# Substitutions in a nanobody modelled against a Lactobacillales protein

An arginine on a helix near the target's N terminus marked one edge of the binding site, offering both a positive charge and a long stem to pack against. The target was a pyridoxamine 5'-phosphate oxidase N-terminal domain-containing protein from Lactobacillales, possibly a single domain of it, and the binder was a 118-residue nanobody. All structures and binding effects here were model predictions, and experiments might show otherwise.

Target sequence: MMNETFLEVMRHEGAVTIISSSENAPGFHAVNTWNSYVQISGDKLYIPAAGMHSVQQDIEKNNQVMLTVGSKEVIGTVGPGAGFHLHGTAEFITGGPIFNEMKEKFPFLSRVLQITVTEIDQKI

Starting nanobody: QVQLQESGGGLVQAGGSLRLSCAASGTIRDLNYMGWYRQAPGKERELVAGIPLGGGTYYADSVKSRFTISRDNAKNTVYLQMNSLKPEDTAVYYCAASDPYRGPKLYWGQGTQVTVSS

The predicted pose of the binder on its target:
Amino acid sequence: MMNETFLEVMRHEGAVTIISSSENAPGFHAVNTWNSYVQISGDKLYIPAAGMHSVQQDIEKNNQVMLTVGSKEVIGTVGPGAGFHLHGTAEFITGGPIFNEMKEKFPFLSRVLQITVTEIDQKI
Amino acid sequence: QVQLQESGGGLVQAGGSLRLSCAASGTIRDLNYMGWYRQAPGKERELVAGIPLGGGTYYADSVKSRFTISRDNAKNTVYLQMNSLKPEDTAVYYCAASDPYRGPKLYWGQGTQVTVSS
Repeated sequence: MMNETFLEVMRHEGAVTIISSSENAPGFHAVNTWNSYVQISGDKLYIPAAGMHSVQQDIEKNNQVMLTVGSKEVIGTVGPGAGFHLHGTAEFITGGPIFNEMKEKFPFLSRVLQITVTEIDQKI
Repeated sequence: QVQLQESGGGLVQAGGSLRLSCAASGTIRDLNYMGWYRQAPGKERELVAGIPLGGGTYYADSVKSRFTISRDNAKNTVYLQMNSLKPEDTAVYYCAASDPYRGPKLYWGQGTQVTVSS
């Protein structure tokens, strides 16, 4: 079940960082997207991907990812600005109903990154 | 449920301008994306312009610099200003919207005809 403050953060624009694990130094890759690109359905996030080739390679070996999201427009635990770490498992979708719906909304995408969220931690 | 009502279509000479409007009603509090799409006879429906929440607009290459999408949140209305119209812009124009809690699914309007004569 998604956190109410997290959902409020996602009603505002902000940067989303997606971090994947790598066996090669420095041990991770990071890519960016936007709050407004993230589509939420239950415990799933759908994100349009036009690149993200390092993330794609990483999750073939270890599909665990962490995301950071935030917004200064939402009151957090210490004042203006709320921020979260999300943990989950990732896979790329290249066809089917979800892909088609995402492609119609974000025609620049070549794949859809699906993240099944397992943990949501408010950090501020 | 979200309802979308387009208006502003019609017949216009090449080089002319039109402004399309789309008013959203119903359960609209969570809409995070609105866009304009078009379908010409014998073609698949294509994105013309999109405006996500926060205003990072994007456009089809064929309309870039000629069309401008904008949004009036107070009226829950999205606009498409179409300038320098060409016969190739002739199509039915559809408004679409989504919210972040129903996945990537779009709500669609009924469409408004735009005809550009040479």

Residues were numbered sequentially along each chain, without an antibody numbering scheme. In the starting model, the arginine, target R11, met binder D30, L53 and Y101. The backbone of the binder's CDR3 loop hydrogen-bonded to target I40 on a strand, while binder framework residues Y37, R45 and W108 gathered around target E104 on another helix. A script chose the substitutions, and each design was built on and compared with the running best, initially the starting nanobody.

## N32->S

Binder N32, in CDR1, lay in light contact with target S36, V38 and Q39. When it was shortened to serine, computed binding went down, and the starting nanobody remained the running best. The variant had no reliable docking position. Such faint contacts did not readily explain the loss, although the asparagine may have helped shape its loop.

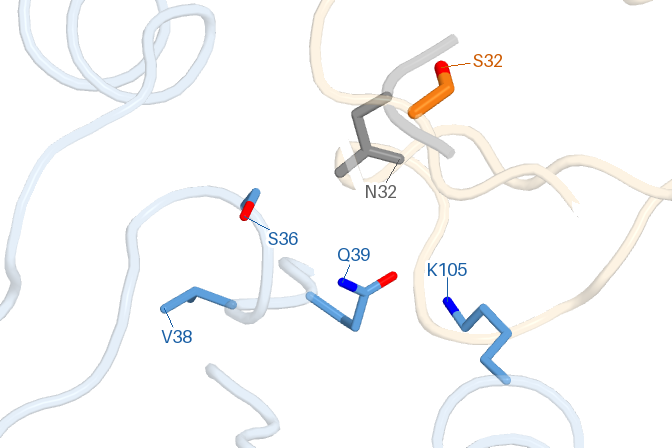
N32->S is shown near target S36, V38, Q39 and K105, with the old side chain in gray, the new one in orange and target residues in blue. The close-ups each come from a single predicted structure, whose polar contacts are dashed; only those that persist from model to model count as bonds in the text.

## L53->F and Y101->V

Binder L53 in CDR2 rested against target R11, while binder Y101 in CDR3 packed on target L7 and R11 and hydrogen-bonded to the arginine. The design with both substitutions came out ahead in the prediction and became the running best.

F53 only grazed target R11, H12, E13 and S36, whereas V101 packed against target R11 and I40. Binder D99 gained a salt bridge to target R11, and binder P104 reached target Q39. The smaller valine may have let CDR3 settle closer, but neither substitution was tested alone.

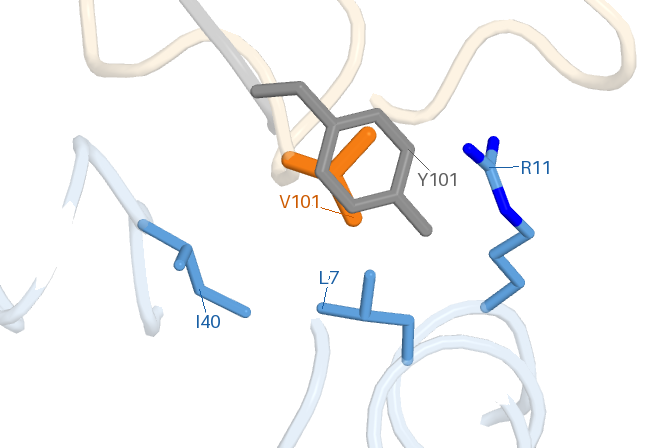
Y101->V is shown with target L7, R11 and I40.

## Y58->W and L106->N

In CDR2, binder Y58 hydrogen-bonded to the backbone of target K105 and packed on target K105, F106 and P107. Binder L106 in CDR3 lay against target E104 and K105. Computed binding went down with this pair, which was discarded.

The model could not place the variant with confidence. Tryptophan lacked the tyrosine's hydroxyl, and asparagine put a polar amide where a nonpolar side chain had packed, so either could have weakened this side of the interface.

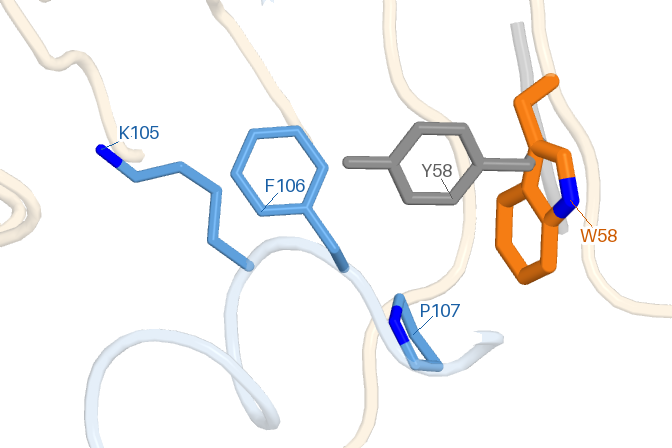
Y58->W is shown beside target K105, F106 and P107.

## R29->L and Y58->K

Binder R29 in CDR1 formed a salt bridge with target E8 but also sat near the like charge of target R11. Binder Y58 still lay along target K105, F106 and P107. This design came out behind in the prediction, leaving the running best unchanged.

L29 merely brushed target R11, K58 made no lasting contact, and binder P104 lost its packing on target E101. Removing the arginine gave up an attraction along with a repulsion. The flexible, charged lysine was probably a poor replacement for a ring lying on a largely nonpolar loop, though its effect was not isolated.

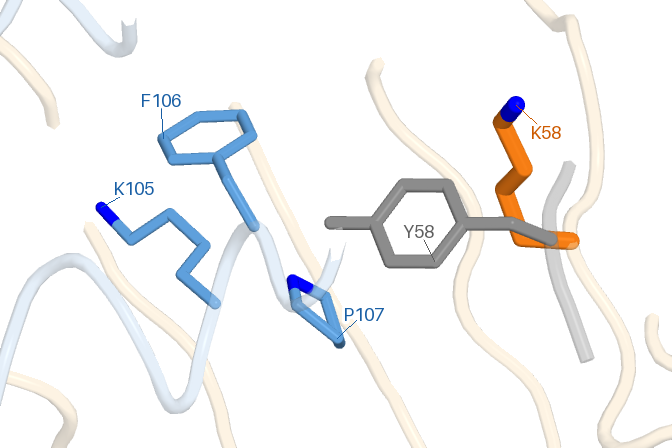
Y58->K is shown with target K105, F106 and P107.

## R29->H and F53->L

Binder R29 lay between the opposite charges of target E8 and R11, and binder F53 lightly touched target R11, H12, E13 and S36. With histidine at the first position and leucine restored at the second, computed binding went up, and both were carried forward.

H29 packed against target R11, and L53 against target H12 and E13. A mostly neutral histidine could plausibly sit beside the arginine without repelling it, and leucine appeared to fit more snugly than phenylalanine. Their separate contributions remained unknown.

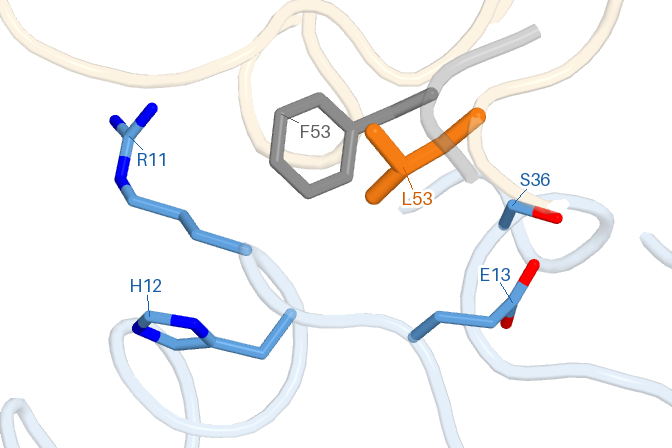
F53->L is shown among target R11, H12, E13 and S36.

## Y33->R and V101->Y

Binder Y33 in CDR1 packed on target K105, and binder V101 on target L7, R11 and I40. The design combining these substitutions came out far behind in the prediction and was dropped.

No dependable binding arrangement emerged. An arginine at position 33 would have brought positive charge next to the target lysine, a possible source of repulsion. Tyrosine at position 101 had been accommodated in the starting nanobody, which cast more suspicion on the arginine without settling the matter.

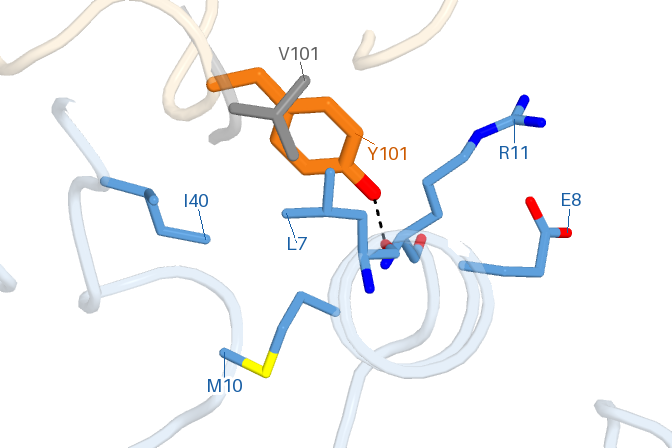
V101->Y is shown near target L7, E8, M10, R11 and I40.

## P52->F and P100->F

Binder P52 in CDR2 packed on target Y37, and binder P100 in CDR3 made a backbone-to-backbone hydrogen bond with target I40. Replacing both prolines with phenylalanine sent computed binding up and gave a new running best.

The nanobody shifted on the target. F52 packed on target S36 and F106, while F100 lay against target L7, M10, R11 and I40. Binder D30 gained a salt bridge to target R11, binder L53 packed on that arginine, and binder N32 hydrogen-bonded to target Q39. In exchange, binder D99 lost its salt bridge, binder V101 its packing on target R11, and binder Y58 its packing on target P107. The rings probably covered nonpolar surface that the prolines could not reach, but the gain belonged to the pair and the accompanying shift.

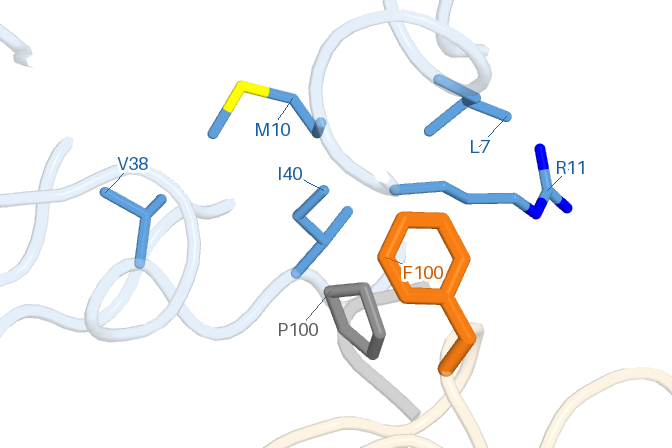
P100->F is shown with target L7, M10, R11, V38 and I40.

## N32->P and P104->Y

Binder N32 now hydrogen-bonded to target Q39, and binder P104 in CDR3 nestled among target Q39, Y46 and M102. Computed binding went down sharply, and neither substitution was kept.

The variant's placement was uncertain. Proline could not supply the asparagine's side-chain hydrogen bond, and tyrosine may have been too large for the space around position 104. Both substitutions also altered the backbone freedom of a binding loop.

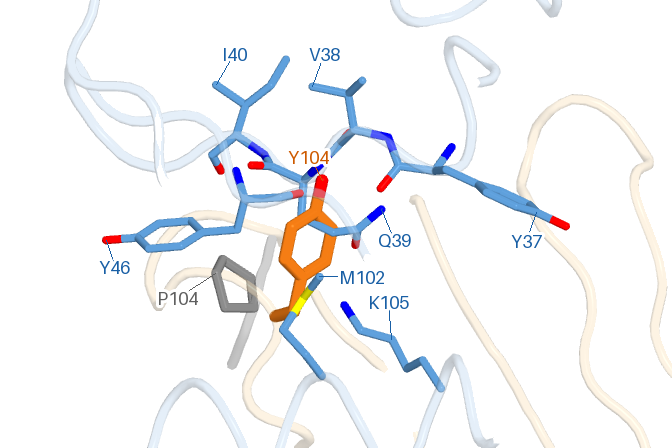
P104->Y is shown with the variant laid onto the earlier design's pose, near target Q39, I40, Y46 and M102.

## G103->L and K105->R

The backbone of binder G103 in CDR3 hydrogen-bonded to the backbone of target I40 and to target K105. The binder's own K105 made a salt bridge and a backbone hydrogen bond with target E101. In the prediction, this design came out far behind the running best and was set aside.

The nanobody adopted a different pose, in which neither new residue held a steady contact. Because arginine preserved the lysine's charge, the glycine substitution seemed the likelier cause: a side chain there could have obstructed the close approach of the two backbones.

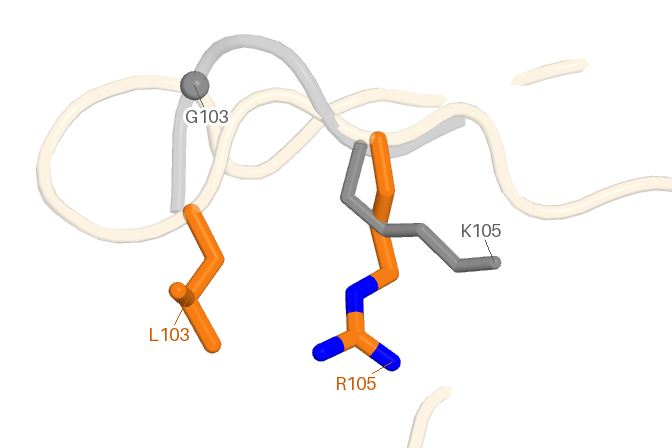
G103->L and K105->R are shown with the old binder laid onto the new pose, where no target residue was close enough to draw.

## S98->V and G103->Y

Binder S98 in CDR3 had only glancing contact with target Q39 and K105, while binder G103 made its backbone hydrogen bonds to target I40 and K105. The pair produced a large drop in computed binding and was not retained.

The model found no convincing position for the nanobody. A bulky replacement for the glycine again may have disrupted the backbone pairing, although the loss of the serine hydroxyl could also have contributed.

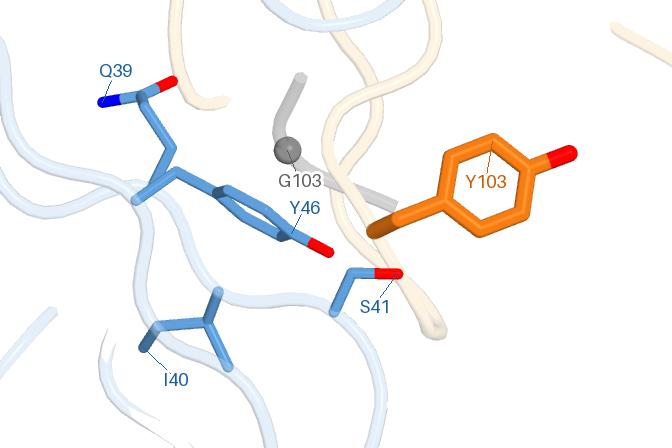
G103->Y is shown with the variant laid onto the earlier design's pose, beside target Q39, I40, S41 and Y46.

## R102->N

Binder R102 in CDR3 skimmed target I40 and S41. With asparagine in its place, the design came out ahead in the prediction and took over as the running best.

N102 hydrogen-bonded to target S41, and binder P104 gained packing on target I98. Binder F100 lost its packing on target L7 and I40, and binder K105 lost its backbone hydrogen bond to target E101. As the only substitution, asparagine accounted for the net gain, probably because a short polar side chain suited the nearby serine better than a long, mobile one.

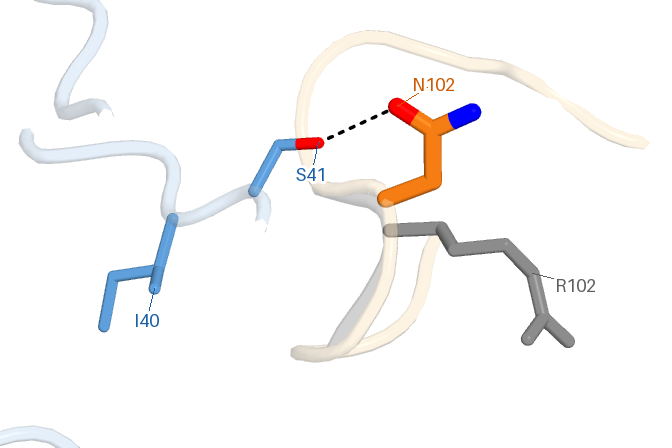
R102->N is shown next to target I40 and S41.

## N102->W and L106->E

Binder N102 held its hydrogen bond to target S41. Binder L106 packed on target E104 and K105, and its backbone hydrogen-bonded to target E101. Computed binding went down steeply with these two substitutions, so the running best stood.

No trustworthy pose was obtained. Tryptophan replaced a compact hydrogen-bonding group with a large ring, and glutamate placed negative charge near two target glutamates. Either could have been responsible.

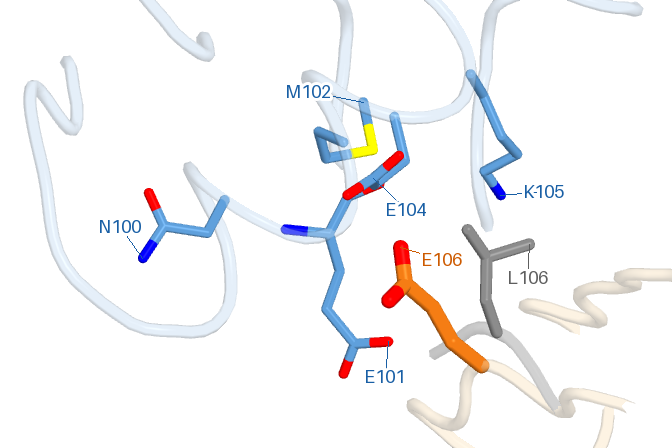
L106->E is shown with the variant laid onto the earlier design's pose, near target E101, E104 and K105.

## G103->T and L106->Y

Binder G103 bonded through its backbone to target I40 and K105, and binder L106 lay along target E101, E104 and K105. This combination came out far behind in the prediction and was rejected.

Its docking was again unresolved. Even the modest branch of threonine may have been too much at position 103, and tyrosine may have crowded the target helix. Every replacement of the glycine had a companion substitution, so its importance remained an inference.

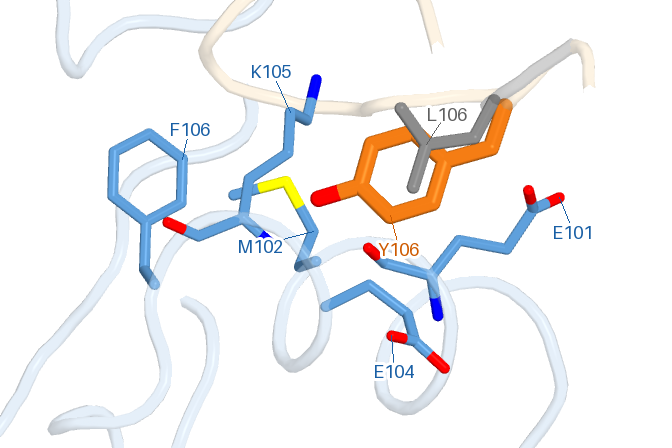
G103->T's companion, L106->Y, is shown with the variant laid onto the earlier design's pose, beside target E101, M102, E104, K105 and F106.

## L106->K

Binder L106, packed on target E104 and K105 with its backbone bonded to target E101, was the only residue changed here. Computed binding went down by a wide margin, and leucine was retained.

The lysine variant could not be docked reliably, despite the nearby target glutamates. Together with the asparagine, glutamate and tyrosine designs, this suggested that the position needed a medium-sized nonpolar side chain against the hydrocarbon stems of target E104 and K105.

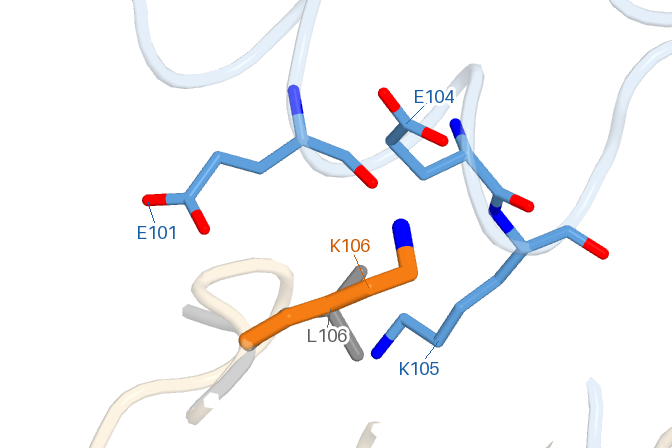
L106->K is shown with the variant laid onto the earlier design's pose, near target E101, E104 and K105.

## L53->W and P104->S

Binder L53 packed on target R11, while binder P104 sat among target Q39, Y46, I98 and M102. The resulting design came out far behind in the prediction and was not carried forward.

W53 still packed on target R11, but S104 kept only the contact with target Y46. The loss of proline's packing and rigidity was the more evident explanation, although a cost from the tryptophan could not be excluded.

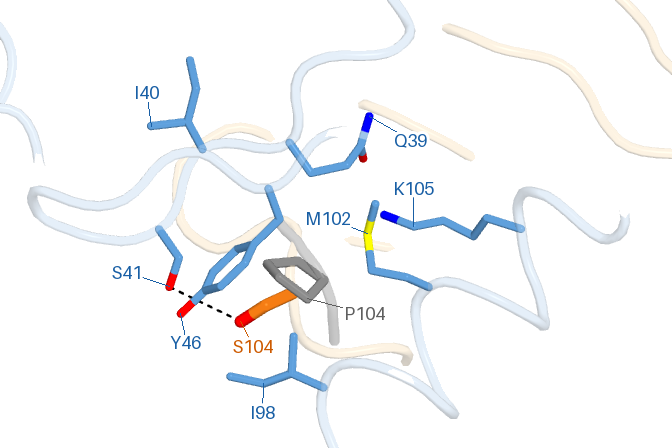
P104->S is shown with target Q39, Y46, I98 and M102.

## D30->Y and P104->M

Binder D30 formed a salt bridge with target R11, and binder P104 packed on target Q39, Y46, I98 and M102. Computed binding went down markedly, and the running best was unchanged.

Y30 packed on the arginine without a salt bridge, and M104 touched target Y46, E101 and M102. Binder Y58 regained target P107 and binder F100 regained target L7 and I40, while binder W108 lost target E104. The added packing apparently did not offset the missing charge pair, the missing proline ring, or both.

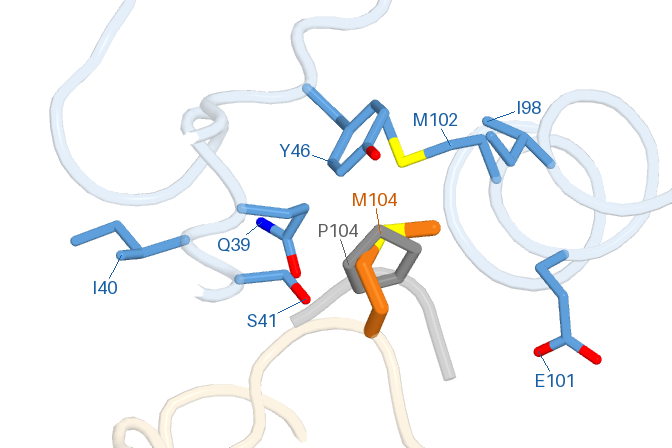
P104->M is shown with target Q39, Y46, I98, E101 and M102.

## The best design and what the target favored

The best design overall was the one produced by R102->N, which also carried R29->H, P52->F, P100->F and Y101->V. It came out far ahead of the starting nanobody in the prediction, with a confidently modelled interface.

Final nanobody: QVQLQESGGGLVQAGGSLRLSCAASGTIHDLNYMGWYRQAPGKERELVAGIFLGGGTYYADSVKSRFTISRDNAKNTVYLQMNSLKPEDTAVYYCAASDFVNGPKLYWGQGTQVTVSS

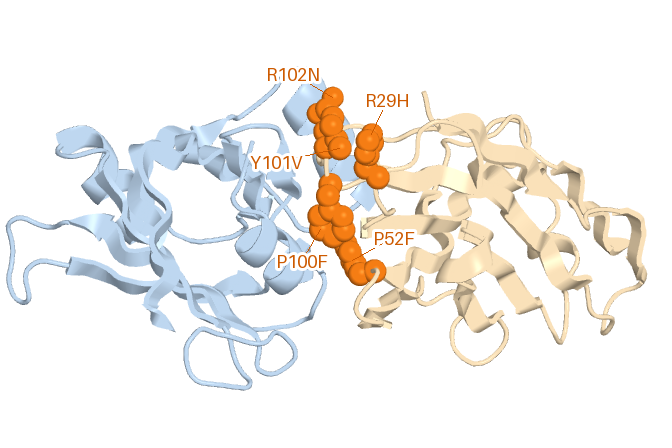
The whole final complex is shown with the target in pale blue, the binder in pale orange and the side chains that differ from the start as orange spheres.

Around target R11, the predictions favored an acid at binder position 30, with leucine at 53 and phenylalanine at 100 supplying packing. Another aromatic ring, at binder position 52, suited target S36 and F106. Along the target strand, they favored short amides at binder positions 32 and 102 for target Q39 and S41, and glycine at 103 for backbone pairing with target I40. A compact proline at binder position 104 fitted among target Q39, Y46, I98 and M102.

At target E104 and K105, the predictions favored leucine at binder position 106, supported by binder Y33, S98 and the unvaried framework residues Y37, R45 and W108. They argued against charged, polar or bulky replacements at 106, any of the tested side chains at 103, loss of the proline at 104, and added positive charge beside target K105. Of these warnings, only the one against lysine at 106 rested on an isolated substitution.